User: How does a small helical binder grip a surface crowded with arginines, where exposed charges mingle with aromatic and aliphatic side chains? The target is the ribonuclease P protein component from Desulfobulbaceae.

Target sequence: MGRFAFAKAQRLRTNAEFARVYRLGRRLRGDNFALIVLPNGGEHSRLGISVQRKTGNAVRRNRIKRLVREAFRQNPSLLSTPSDLVCTVRPGIALDSLAALQAGMARLISG

Starting binder: QLGLELNLREGDERENAQDLYHYIFELTEEVGVSEEVIREVLSAAEAIASSSPKELYAFARRAEEFALANRLQ

A model of the two together, with the target as the first chain:
């Protein structure tokens, strides 16, 4: 029960869900990544992660996705209103610090 | 040239669509277009997102030309 609810509640799954956020969301551009934020009217925020295939092989792209998910998971108050969030990661992003990613996300959201 | 790159693959339709949306996002930010133009281009992108890579590349080029023609200023 909780396993399935957790997975569905926290992830954008379909291309249509991603497209809607890209089209209607508030666009917040940082140096190494961008956030697109769209209030969803639901009970939970959801995260979609876009890492272009040119960023690296599958192992590296999955590492980047895990880092972004962890940054989002560790800051449940990041968004004051339940929202769908797309995080787009640019080629050349350095995976130096989870804390730097979290701080960057918070700064973009609050600015 | 804007220096943006798009890398699409046969058989990877889900990833191709996400790469296209990412490309459109960067394009619209780099060119500087109105919110209306952004929505228009992304709506068209969603409509074509299940197409073959060749059609998606052709769309990406047309989207770039359209965005440049509608650049703010």
């Amino acid at each position: 029960m909780g396993r399935f609810a957790f997975a569905k509640a926290q992830r954008l799954r379909t291309n249509a869900e991603f497209a809607r956020v890209y089209r209607l969301g508030r666009r917040l551009r940082g140096d190494n990544f961008a956030l697109i934020v769209l209030p969803n009217g639901g009970e939970h925020s959801r995260l979609g992660i876009s890492v272009q295939r040119k960023t690296g092989n599958a192992v590296r792209r999955n590492r980047i996705k895990r880092l972004v998910r962890e940054a989002f998971r560790q800051n449940p108050s990041l968004l004051s209103t339940p929202s769908d969030l797309v995080c787009t990661v640019r080629p050349g992003i350095a995976l130096d610090s989870l804390a730097a990613l979290q701080a960057g996300m918070a700064r973009l959201i609050s600015g | 040239q804007l220096g943006l790159e798009l890398n699409l693959r046969e058989g990877d339709e889900r990833e191709n669509a996400q790469d296209l949306y990412h490309y459109i996002f960067e394009l619209t930010e780099e060119v500087g277009v109105s919110e209306e133009v952004i929505r228009e281009v992304l709506s068209a992108a969603e409509a074509i997102a299940s197409s073959s890579p060749k059609e998606l590349y052709a769309f990406a080029r047309r989207a770039e030309e359209f965005a440049l023609a509608n650049r703010l200023q």

Reply: It has to accommodate those charges while burying nonpolar surface, since salt bridges compete with water. All structures and binding effects here are computed by a model, not measured in a laboratory. Each variant is compared with the parent sequence, the best design so far, and every edit is to the binder.

User: What does R14K+Y21L+L42K do?

Reply: Predicted binding is much weaker, and the model cannot place the binder reliably. In the parent, R14 hydrogen-bonds to the target's R13 backbone, Y21 rests on target N15, A19 and Y22, and L42 on target Y22 and R23. Losing a ring and adding positive charge near an arginine could both hurt.

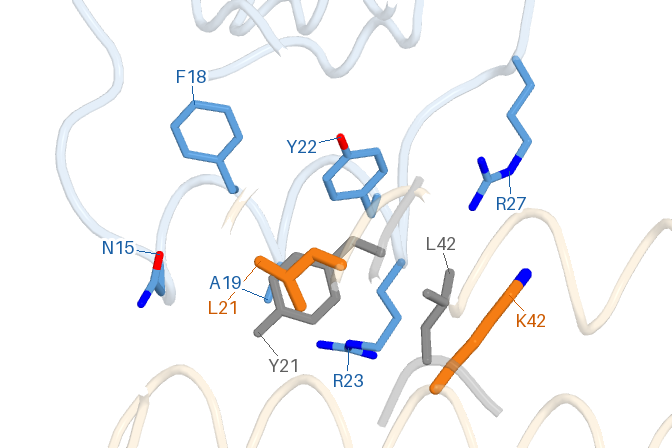
Y21L+L42K near target A19, Y22 and R23, with old side chains gray, new ones orange and target residues blue. The close-ups each come from a single predicted structure, whose polar contacts are dashed; a bond that most other predictions lack is treated as absent in the text.

User: And Y21F+E35Q?

Reply: The pair is predicted to be very harmful, leaving no dependable pose. Binder E35, on the second helix, has no steady target contact, so suspicion falls on the hydroxyl removed from Y21 on the first.

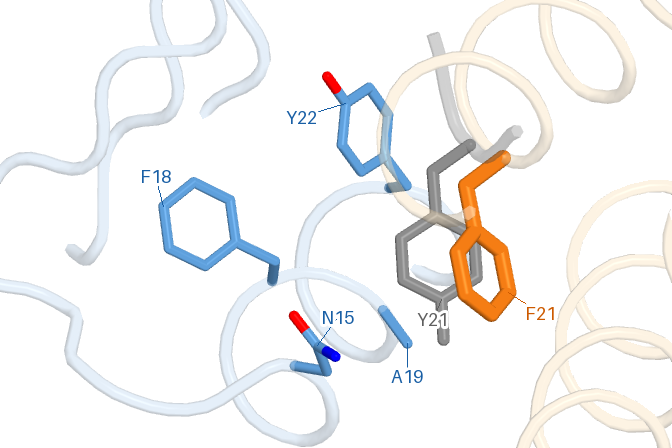
Y21F, overlaid on the parent's pose, beside target N15, F18, A19 and Y22.

User: What about L8R+R9Y?

Reply: Predicted binding falls sharply, and the placement becomes uncertain. In the binder's opening loop, L8 grazes target R53 while R9 sits near that like charge. The edits may merely relocate the repulsion, but these contacts hardly explain the loss.

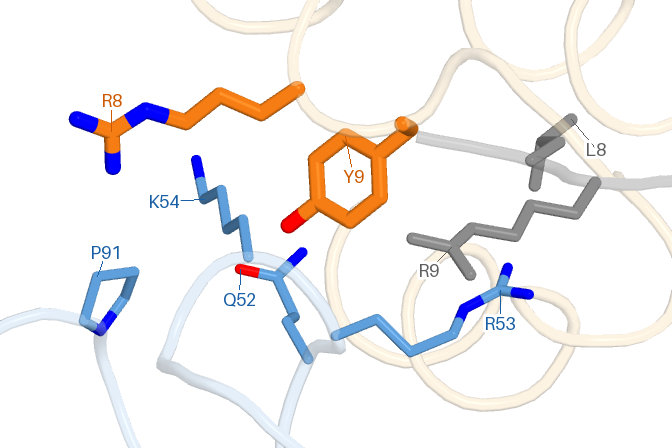
L8R+R9Y, overlaid on the parent's pose, near target Q52, R53 and K54.

User: How does I38L+E46S fare?

Reply: It is predicted to be deleterious. Binder L38 lies against target R27 as isoleucine does, but S46 gives up glutamate's salt bridge to target R23 and only brushes A19. That lost reach may contribute.

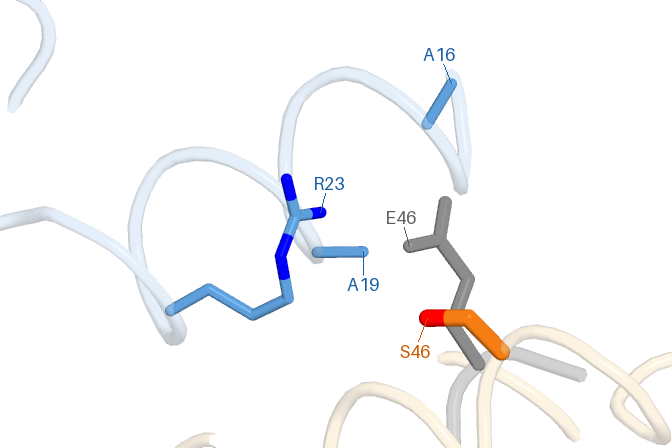
E46S beside target A16, A19 and R23.

User: What happens with R14H+L42F?

Reply: Predicted binding is much stronger, and this becomes the parent sequence. Binder F42 keeps leucine's partners, target Y22 and R23, plausibly offering them a broader, flatter face. H14 loses the hydrogen bond to target R13 but removes a positive charge near a basic surface. Either edit could drive the gain.

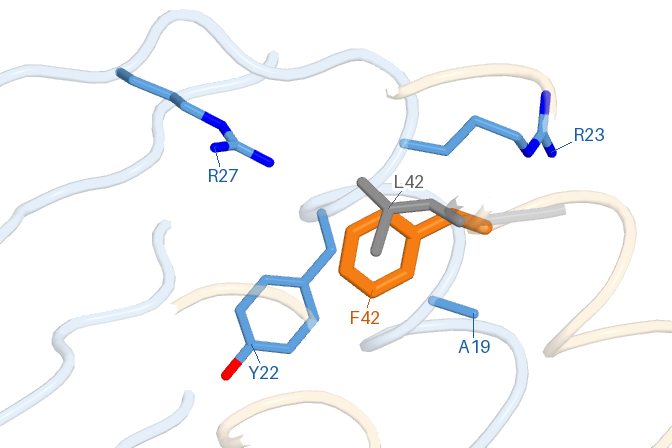
L42F against target Y22 and R23.

User: And E29D+R39K+E46S?

Reply: Together they are predicted to be neutral, so the parent stays. Binder D29 bridges target R29 and R90 instead of R27 and R29, while K39 keeps arginine's packing on target R23 and L24. S46 again forfeits the R23 salt bridge, which therefore seems dispensable in this combination.

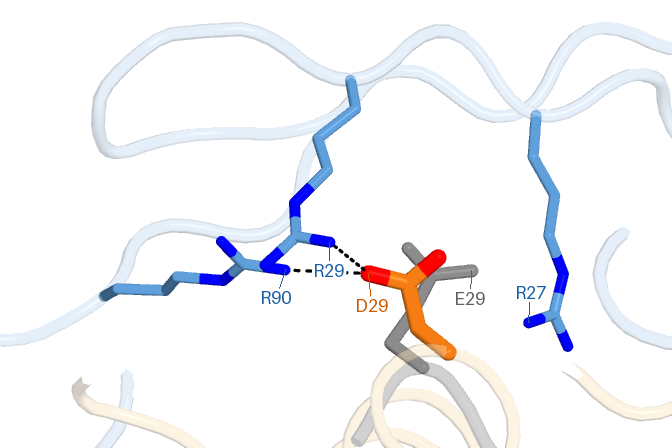
E29D among target R27, R29 and R90.

User: What does F25W+F42R give?

Reply: Much weaker predicted binding. Binder F25 nestles among target Y22, R27, A34, I36 and T88; tryptophan retains only R27 and I36, suggesting it is too bulky. R42 trades ring packing for a hydrogen bond to the target's Y22 backbone and brings positive charge near R27.

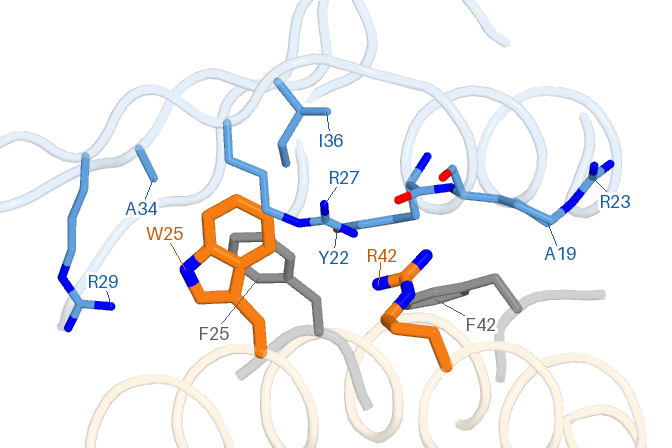
F25W+F42R around target Y22, R23, R27 and I36.

User: How about Q18E+F42R?

Reply: This is predicted to be strongly deleterious, with no trustworthy binding geometry. Binder Q18 touches target F18 and hydrogen-bonds to N15 and the R13 backbone; glutamate cannot donate such bonds. Replacing the ring at 42 with arginine is another plausible cause.

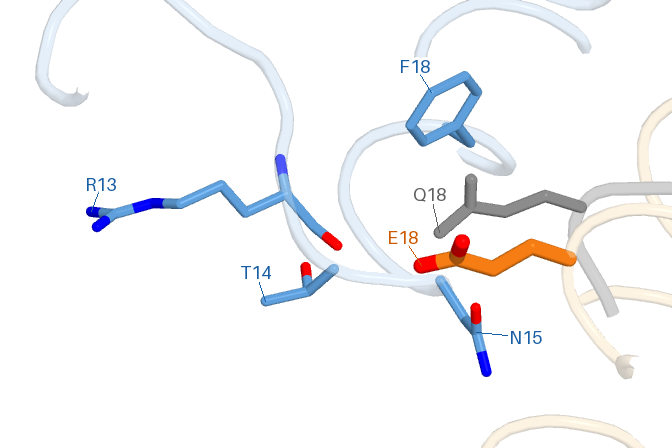
Q18E, overlaid on the parent's pose, near target R13, N15 and F18.

User: And A17L+E29Y+F42A?

Reply: Predicted binding weakens greatly. Binder L17 still touches target N15, but Y29 loses the salt bridges to target R27 and R29, and A42 no longer reaches target Y22. Charge pairing and packing are stripped together, so blame is hard to assign.

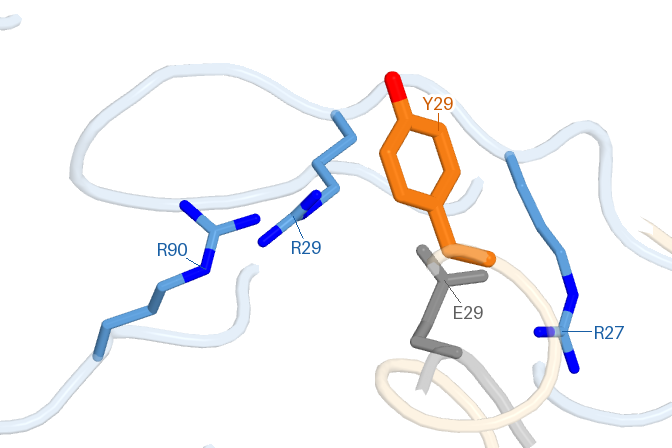
E29Y near target R27, R29 and R90.

User: What comes of F25I+E26M?

Reply: It is predicted to be very harmful. Binder I25 holds only target Y22 from phenylalanine's pocket, and M26 touches target R90 without glutamate's salt bridge. A branched side chain probably fills this pocket less well than a flat ring.

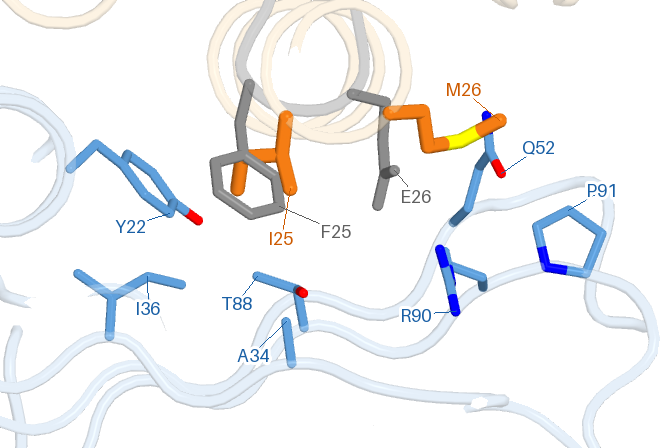
F25I+E26M near target Y22, A34, I36 and R90.

User: And N7D+F42R?

Reply: Predicted binding is far weaker, and the model settles on no reliable arrangement. Binder N7 only skims target R53, whereas F42 lies against target Y22 and R23. Arginine at 42, shared with earlier losing variants, is the likelier culprit, though it never appears alone.

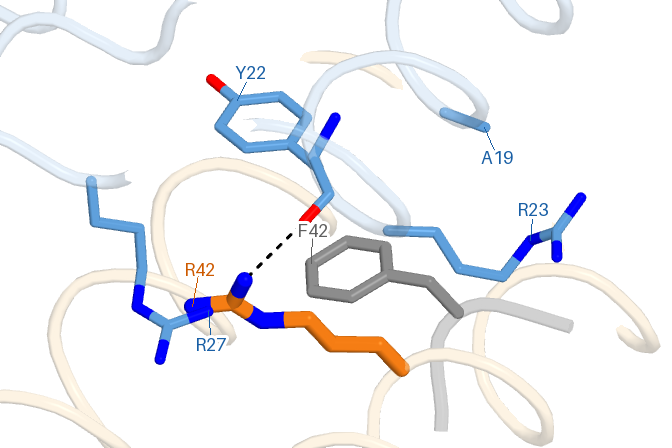
F42R near target Y22, R23 and R27.

User: What about E5P+Q18L+E35Q?

Reply: The combination is predicted to be beneficial and becomes the parent sequence. Binder L18 gives up glutamine's hydrogen bonds but stays on target F18, a natural partner for a nonpolar side chain. Positions 5 and 35 have no steady contact before or after, though indirect effects remain possible. E35Q being tolerated here points further toward Y21F in that earlier loss.

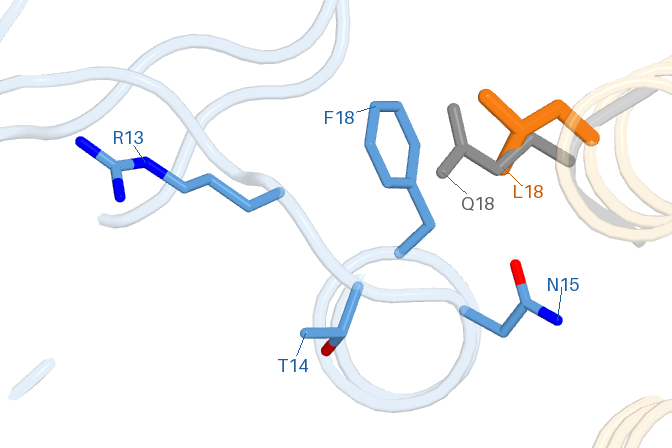
Q18L beside target R13, N15 and F18.

User: How does T28A+E46D do?

Reply: Predicted binding is much weaker. Binder A28 cannot make threonine's hydrogen bond to target R27, and the shorter D46 loses target R23 and A16. Since a neutral variant also lacks the R23 bridge, the threonine may matter more.

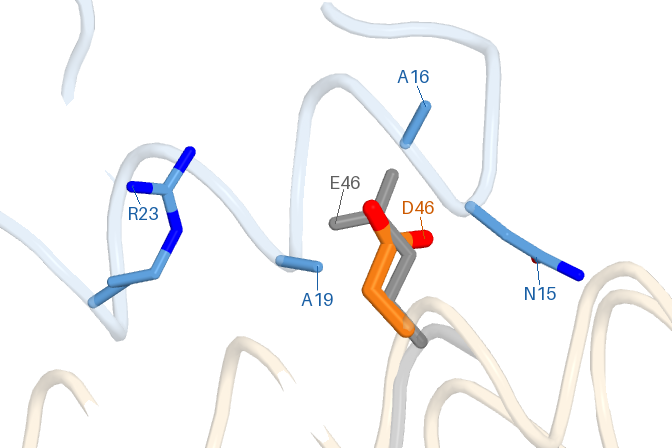
E46D near target A16, A19 and R23.

User: And D19E+E29M?

Reply: This pair is predicted to be harmful. Binder E19 exchanges aspartate's salt bridge with target R53 for packing on Q52 and R53 and a hydrogen bond to the R53 backbone. M29 touches target R27 and R29 but cannot pair with their charges, a plausible cost.

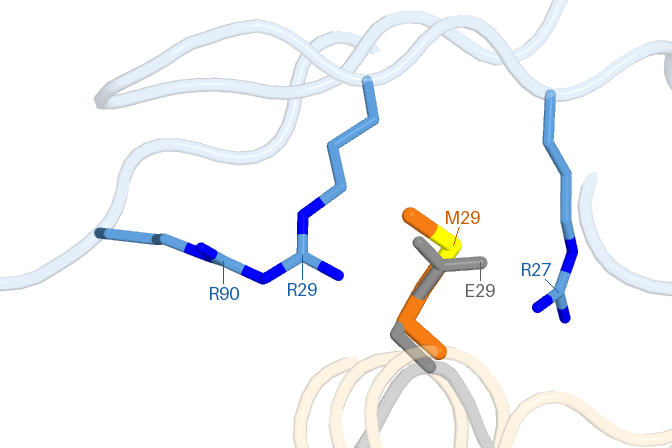
E29M near target R27, R29 and R90.

User: What does L8I+D19E do?

Reply: It is predicted to be helpful, and both edits carry forward. Binder I8 grazes target R53 just as leucine does, while E19 again lies along target Q52 and R53 and bonds to the backbone. This suggests the longer acid fits and E29M causes the previous loss, although L8I may contribute here.

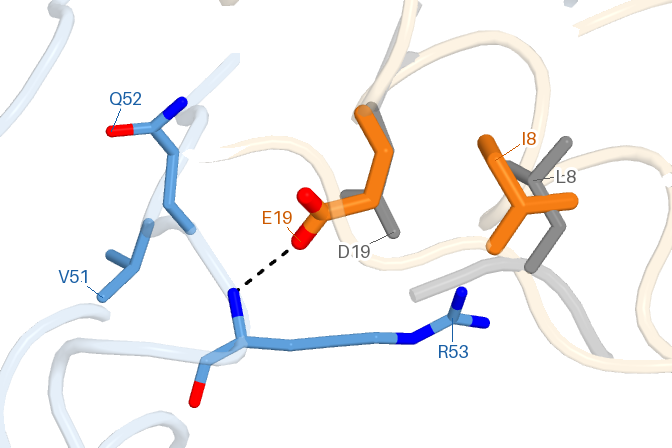
L8I+D19E beside target V51, Q52 and R53.

User: And Q35D+F42M?

Reply: Predicted binding drops steeply, with no credible pose. In the current parent, Q35 hydrogen-bonds to the target's R23 backbone, which aspartate cannot do as a donor. Flexible methionine may also be a poor substitute for the ring against target Y22 and R23.

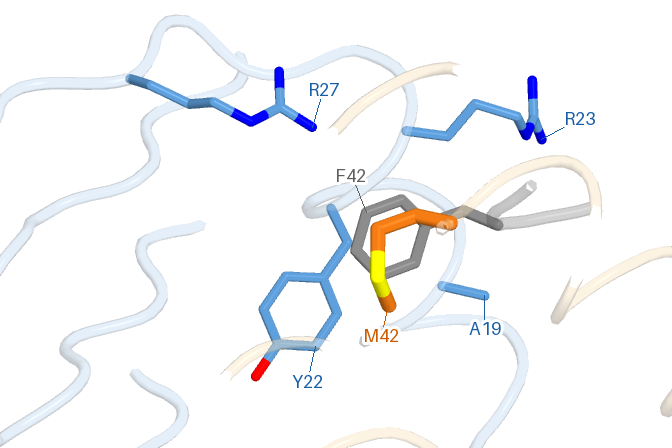
F42M near target Y22, R23 and R27.

User: What about A17T+H22Q+T28R?

Reply: These edits are predicted to be strongly deleterious. Binder T17 stays on target N15, and Q22 preserves histidine's hydrogen bond to target S50 while adding one to the V89 backbone. R28, however, replaces a hydrogen bond to target R27 with a like charge, the most evident liability.

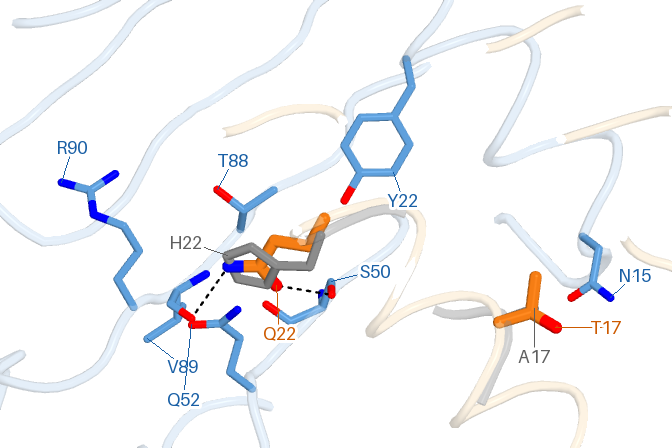
A17T+H22Q near target N15, S50, Q52 and V89.

User: Which design comes out best overall?

Reply: The one carrying E5P+L8I+R14H+Q18L+D19E+E35Q+L42F. Its predicted binding is much stronger than the starting binder's, and its interface is modelled confidently.

Final sequence: QLGLPLNIREGDEHENALELYHYIFELTEEVGVSQEVIREVFSAAEAIASSSPKELYAFARRAEEFALANRLQ

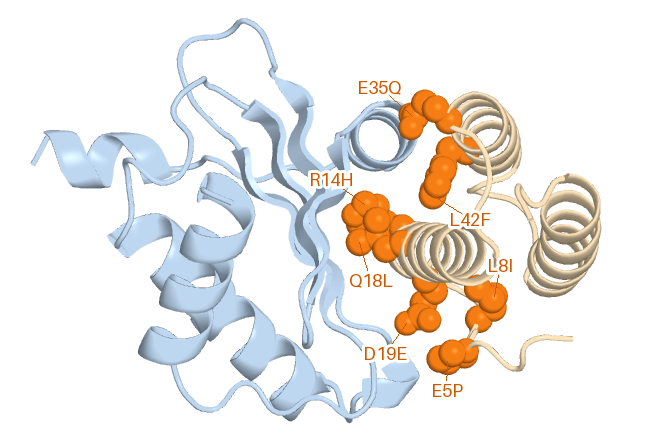
The final complex, with the target pale blue, the binder pale orange and side chains that differ from the start as orange spheres.

User: So what does this target want from a binder?

Reply: The predictions favor an aromatic core with polar partners around it, though grouped edits make each assignment an inference. Binder Y21, F25 and F42 surround target Y22, with F25 also reaching A34 and I36. Leucine at 18 suits target F18, and histidine at 22 engages target S50.

Around that core, the favored design places binder E26 by target R90, E29 by R27 and R29, T28 by R27, and E19 along Q52 and R53. The acid at 46 appears more negotiable.

The predictions argue against positive charge at binder positions 28 and 42, uncharged residues at 29, removing the hydroxyl at 21, and replacing phenylalanine at 25 with something bulkier or branched.